Target, a c-type cytochrome from Alphaproteobacteria: MQPDGTTDWATFNGFRRYSGNCLACHGPDGAGSSFGPALMESLKVLTYEQFYEVVVNGKTDVNTATTLKMPALGTDRNVMCYIDDIYAYLKARSDRAIGPGRPAKHDPKPPEAAEAEAACMAD

Starting nanobody, numbered sequentially along the chain: QVQLVESGGGLVQAGGSLRLSCAASGSISSFLVIGWYRQAPGKQRELVAAIRRGSNPHYADSVKGRFTLSRDNAKNTVYLQMNSLKPEDTAVYYCNVAEGQSYWGQGTQVTVSS

Structure prediction before any mutation:
């Protein structure tokens, strides 16, 4: 986050992509739900590499009360083309660098982000 | 179906270099995600380097500056150039791609002696 409270593009886009792809299971603001853990708490201890592996390859969480499964999302363009933005958003939440809710202000989308997105999303 | 074959592993002295290869049966330019992982005895497999289509590679902090992921689309091959090797880099190295489902190679052993 910049000194004036403006959110960089990656973090803002991460908010949007988290909301569209992750929120249904991991709750608003990265704060968890009955279906998935609070990612803002998880990222206090998980490295990017550990986060990446779980998103790409999935995880089965088996316990006495319920069986919960994080699906393997490595083939989902709507997740993988934005995984770094999603991580930036969740890490910023975990670090308390941004508060809950939609960021009020953000930087404009850089041209290089648009180019990378087009290349990743292309068939 | 995608088949992956790793090669290039071996025994090397600390400070040395190796280049790992991952030959793919499909076109690597179409893969959404390509990654190198490693697993040392008694440890969990960990991501070493990854590239998402359209982006620069990501590297684990433990290898950043020493390892370089690259690709040769004409040969359908992904490389991991490993320089300044340390005994801690000793592991079986695997390449992984996601294309419809997750695919893994058989692994190639890298052993770094002190």

The modelled site was largely helical, taking in the target stretches Y48–N57, R77–D84 and A116–A122 and the loop G74–D76. The binder met it with all three CDRs and framework residues Y37, L47 and A60. All structures here are models, and every outcome rests on a computed assessment of the interface, not on measured affinity. Each step was compared with the parent sequence, the best design up to that point.

The first step was L32→K in CDR1, where leucine lay against target T75, R77 and M80. Predicted affinity fell steeply. No reliable pose emerged, perhaps because lysine brought a positive charge near target R77 and offered less nonpolar bulk to M80.

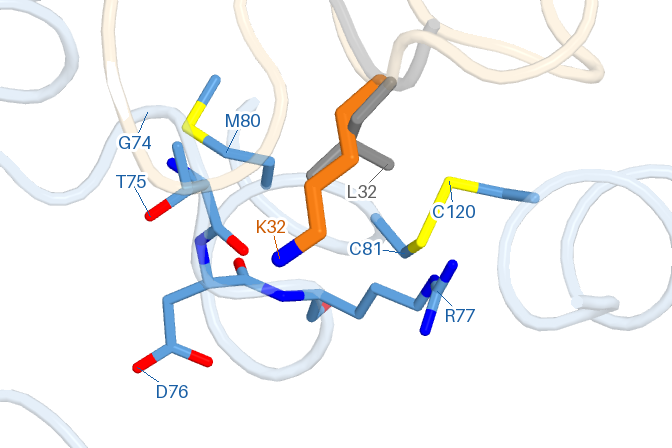
Binder L32→K, overlaid on the parent's pose near target T75, R77 and M80, with the old side chain gray, the new one orange and target residues blue. Throughout, dashed lines are the polar contacts of just the one model drawn; the description keeps to bonds found in a majority of the models.

In CDR3, G100→R replaced a glycine that only grazed target T75. The mutation was predicted to boost binding and entered the parent sequence. Arginine also just brushed T75, while binder V33 lost contact with target Y52 and binder S102 lost its hydrogen bond to target N57. These contacts did not explain the gain.

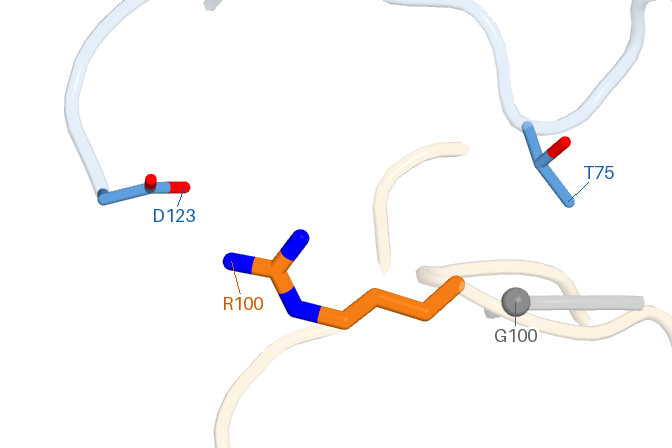
Binder G100→R with target T75 and D123.

Next, R100→W exchanged that lightly touching arginine for an aromatic residue. The calculation strongly disfavored it and gave no dependable pose. Losing the charge, or adding a large hydrophobic ring with little to bury it, may have been responsible.

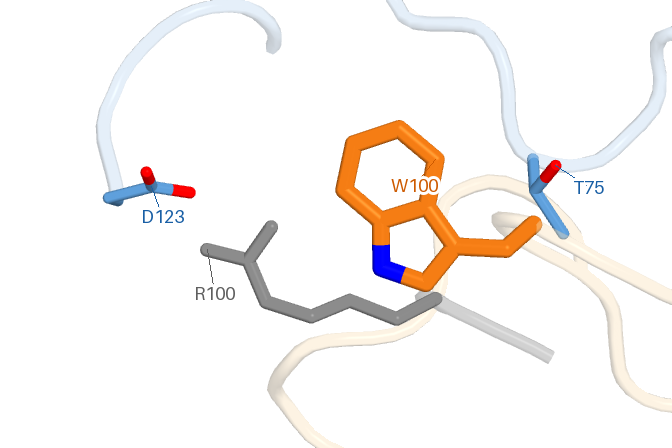
Binder R100→W, overlaid on the parent's pose, with target T75 and D123.

G54→A added a methyl group in CDR2, where glycine skimmed target A116 and A119. Predicted affinity was essentially unchanged, and glycine was kept. Alanine rested against target A119 and C120, so there seemed to be room for it but little to gain.

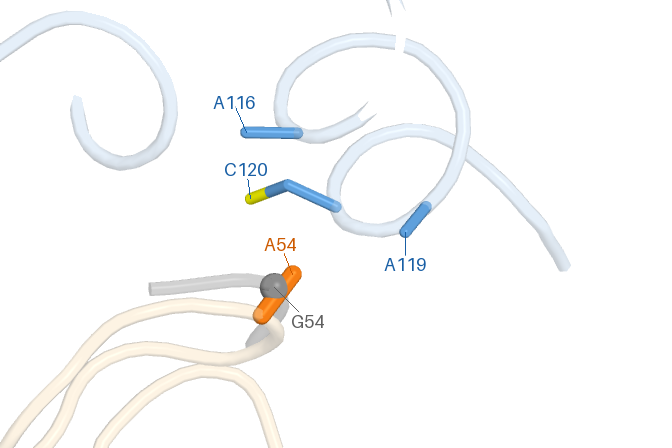
Binder G54→A with target A116, A119 and C120.

R52→F altered a CDR2 arginine that formed a salt bridge with target D84, hydrogen-bonded to the M80 backbone and lay along M80, C81 and C120. It was computed to be highly unfavorable. The model found no trustworthy pose, plausibly because phenylalanine could supply neither polar interaction.

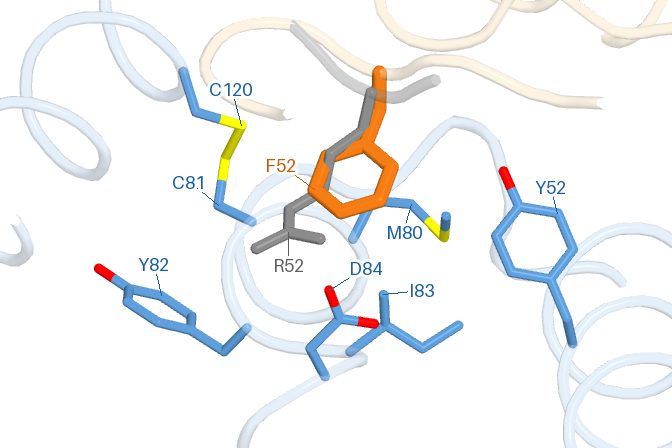
Binder R52→F with target M80, C81, D84 and C120.

L32→T put a smaller, polar residue in place of the leucine adjoining target T75, R77 and M80. Predicted binding dropped sharply, and the pose became uncertain. Threonine is uncharged, so repulsion could not account for both this result and that of lysine; lost nonpolar contact was a likelier common cause.

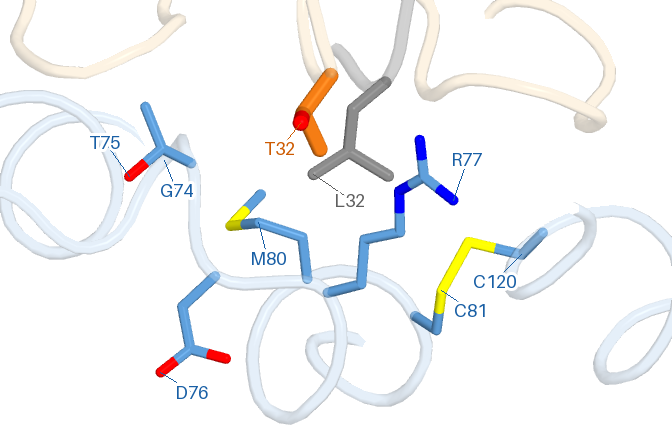
Binder L32→T with target T75, R77 and M80.

With R100→K, the arginine at the edge of target T75 became another basic residue. The calculation showed no real preference, and arginine stayed. Lysine made the same marginal contact. Since both outperformed tryptophan, and arginine had outperformed glycine, positive charge may have helped against this net acidic target, although neither formed a salt bridge.

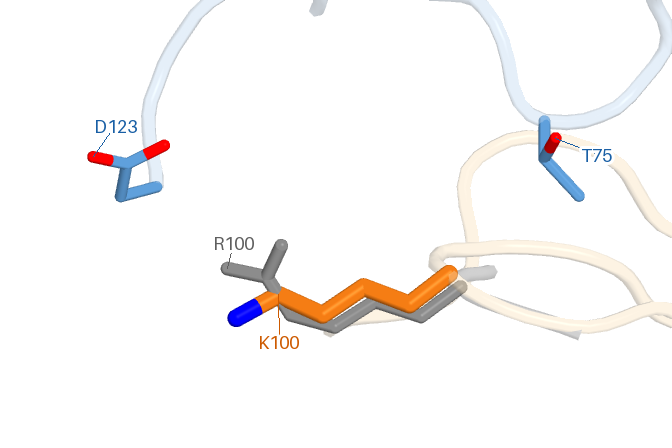
Binder R100→K with target T75 and D123.

L32→G removed the side chain that met target T75, R77 and M80. This was predicted to diminish binding greatly. The binder could not be placed with confidence, consistent with a need for hydrophobic bulk here, though a more flexible CDR1 could also have contributed.

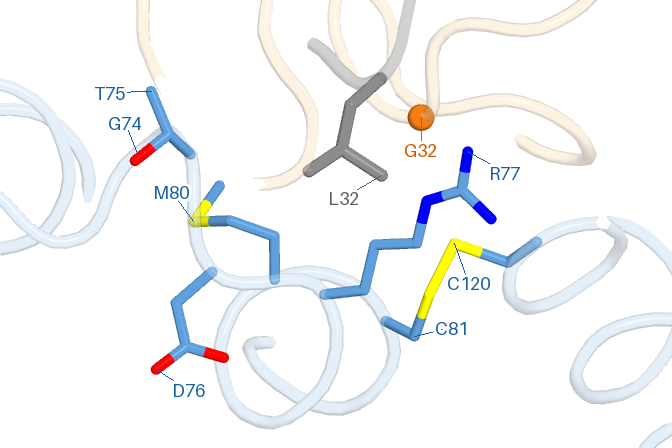
Binder L32→G with target T75, R77 and M80.

In CDR2, A50→I enlarged a residue that sat against target Y52. The mutation was computed to be unfavorable. Isoleucine still touched Y52, but binder A60 lost contact with target E49, suggesting that the branched side chain pushed the neighboring surfaces apart.

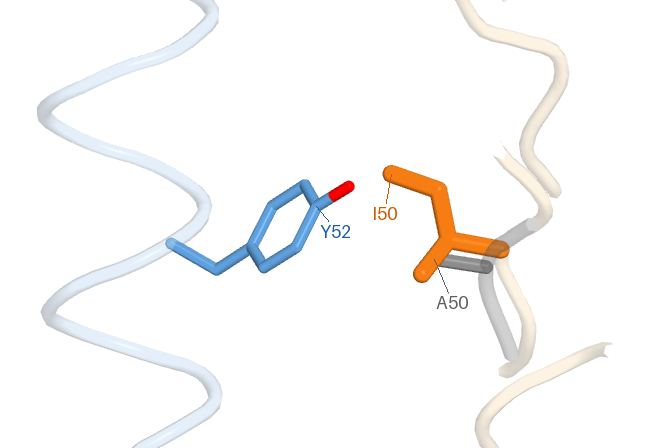
Binder A50→I with target Y52.

R53→S shortened a CDR2 arginine that touched target C120 and hydrogen-bonded to the backbone of C120 and A122, while lying near the like-charged target R77. Predicted affinity fell by a wide margin. Serine retained contact with C120 and hydrogen-bonded to target D123, but the backbone bonds were gone. Arginine's reach to the end of that helix apparently outweighed any repulsion from R77.

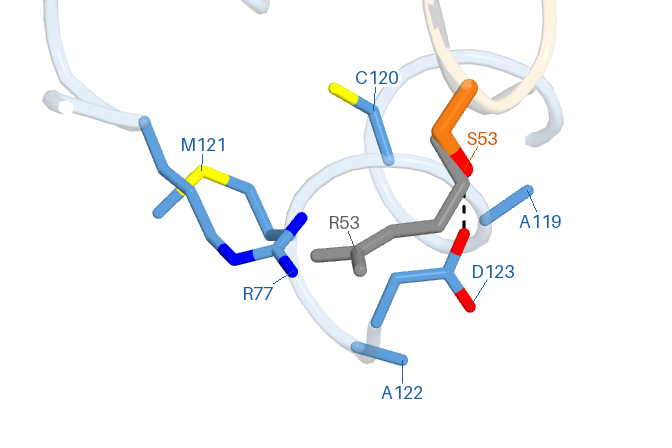
Binder R53→S with target R77, C120, A122 and D123.

L32→W placed a larger hydrophobic residue where leucine contacted target T75, R77 and M80. It was disfavored by the calculation, though less severely than lysine, threonine or glycine. Tryptophan kept those partners and added target D76, but binder R52 lost contact with target C81, and binder R53 no longer rested on C120. The ring probably preserved the nonpolar contact at the cost of shifting CDR2.

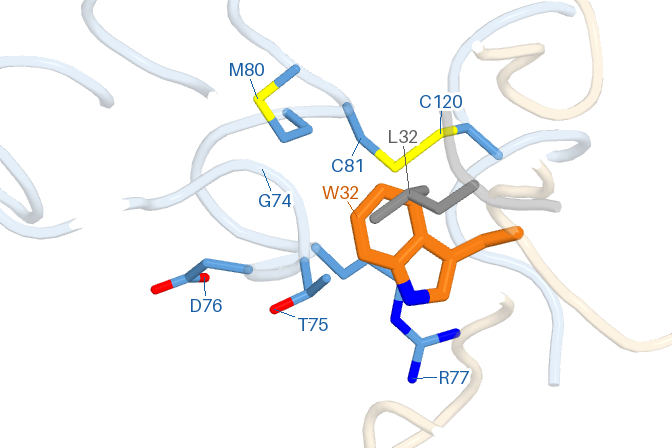
Binder L32→W with target T75, D76, R77 and M80.

At the adjacent CDR1 position, V33→L lengthened a valine that touched only target M80 in the parent sequence. Predicted affinity rose, and the mutation was carried forward. Leucine reached target V56 and G74 as well as M80, and binder R53 regained a hydrogen bond to the target A119 backbone seen in the starting model. The longer side chain likely filled nonpolar space that valine had left open.

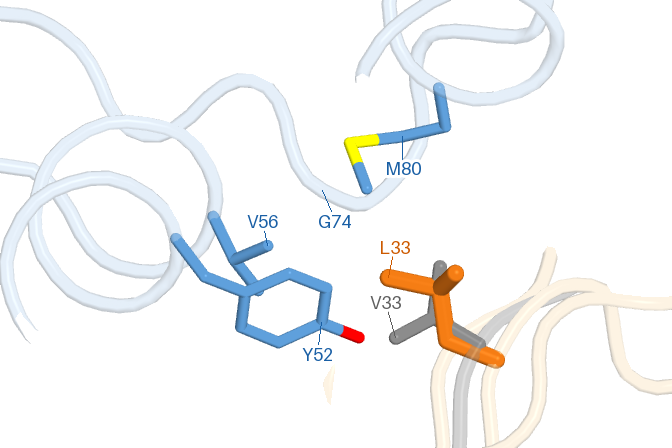
Binder V33→L with target V56, G74 and M80.

A50→F substituted an aromatic ring for the methyl group facing target Y52. This was predicted to diminish binding. Phenylalanine contacted target Y48 as well as Y52, but binder D61 now lay near the like-charged target E49. Accommodating the ring may have shifted the binder into a poorer fit.

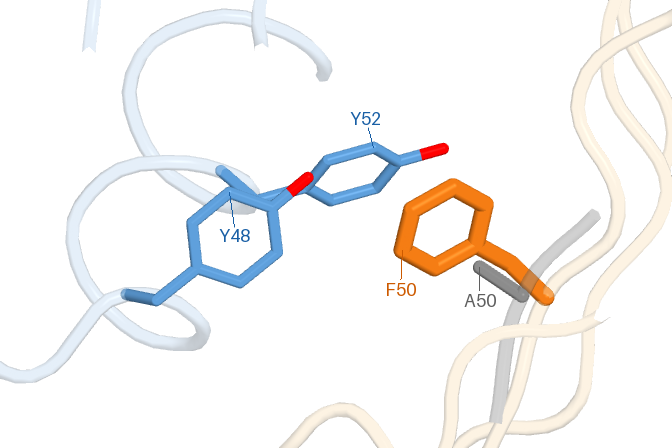
Binder A50→F with target Y48 and Y52.

A50→Y tested a hydroxyl-bearing ring at the same contact with target Y52. The calculation disfavored it heavily. No convincing pose remained, perhaps because the hydroxyl added length and a polar group to an already tight space.

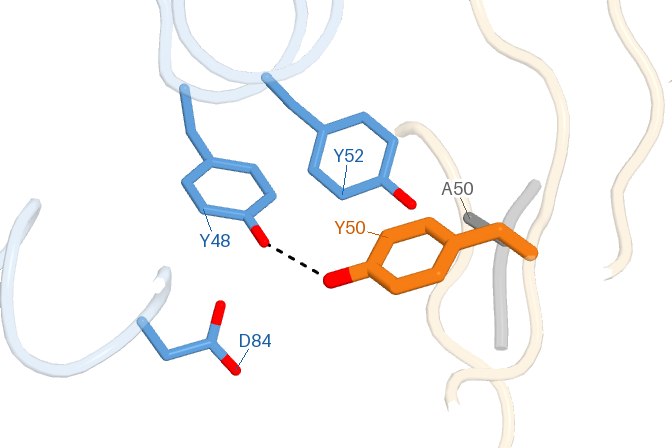
Binder A50→Y with target Y48, Y52 and D84.

A50→G took away the methyl group that touched target Y52. A large fall in predicted affinity followed. Glycine made no consistent contact with the target, and renewed contact between binder R52 and target M80 did not compensate. Alanine thus appeared just large enough to reach Y52 without crowding it, although glycine may also have loosened the binder's own strand.

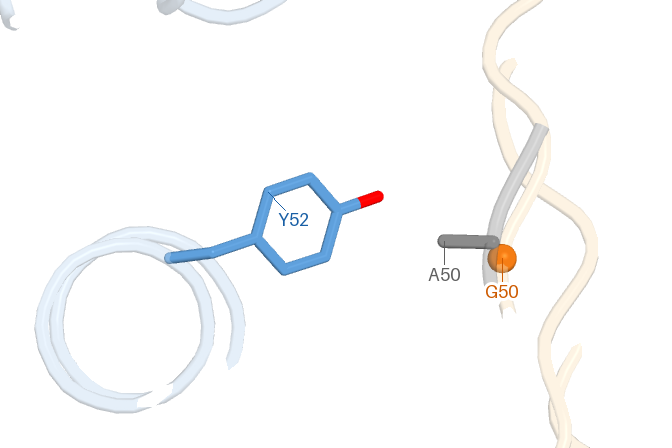
Binder A50→G with target Y52.

In CDR3, A98→N replaced an alanine that by then only lightly touched target G74 and T75. The mutation was computed to be favorable and joined the parent sequence. Asparagine sat more fully against both residues. No hydrogen bond was identified, so a closer fit to this polar loop was the likelier reason.

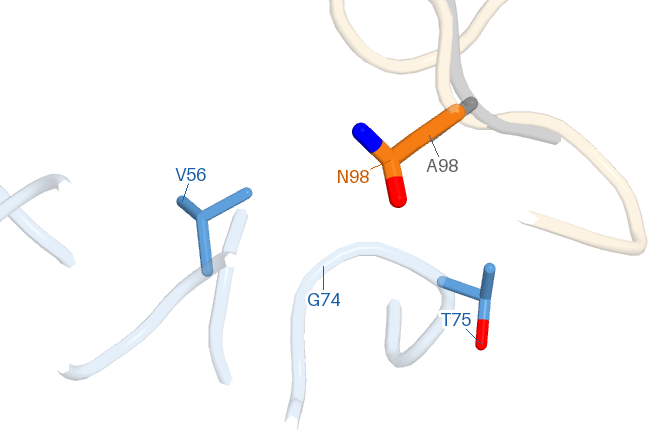
Binder A98→N with target G74 and T75.

R52→N put a short, neutral amide in place of the arginine that paired with target D84, bonded to the M80 backbone and touched C81 and C120. The mutation was predicted to diminish binding severely. Asparagine kept the backbone hydrogen bond but lost the salt bridge and the other contacts. Together with the phenylalanine result, this suggested that the position needed arginine's length and charge, whose contributions were not separated.

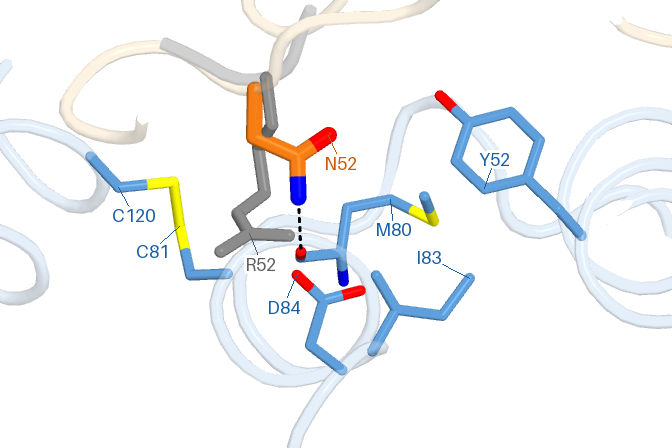
Binder R52→N with target M80, C81, D84 and C120.

The best design combined V33→L, A98→N and G100→R: QVQLVESGGGLVQAGGSLRLSCAASGSISSFLLIGWYRQAPGKQRELVAAIRRGSNPHYADSVKGRFTLSRDNAKNTVYLQMNSLKPEDTAVYYCNVNERQSYWGQGTQVTVSS

It was favored over the start by a large margin in the calculation, and its interface was modelled with confidence.

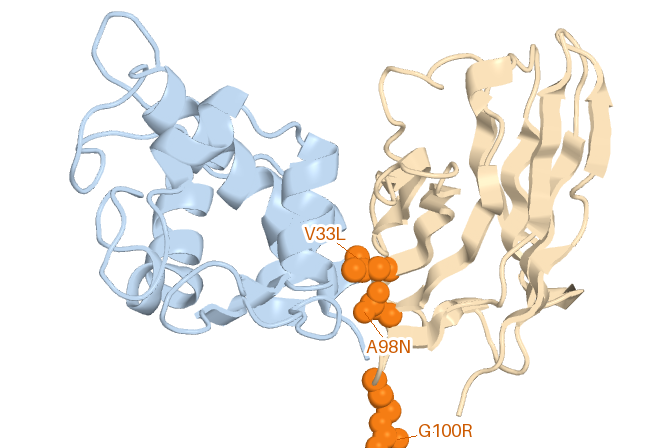
The final complex, with the target pale blue, the binder pale orange and side chains that differ from the start as orange spheres.

Overall, the predictions favored a binder with closely fitted nonpolar residues around target M80 and Y52: leucine at 32, leucine rather than valine at 33, and alanine at 50. They favored arginine at 52 to pair with target D84, and at 53 to bond to the target backbone at A119, C120 and A122. In CDR3, asparagine suited position 98 against target G74 and T75, and arginine or lysine suited position 100 for less certain reasons. Binder Y37, R45, L47, H58 and A60 engaged the target's Y48–N57 helix, including a salt bridge from R45 to target E53, but were never varied. The predictions argued against small, polar or oversized residues at 32, shrinking or enlarging 50, neutral replacements at 52 or 53, and tryptophan at 100.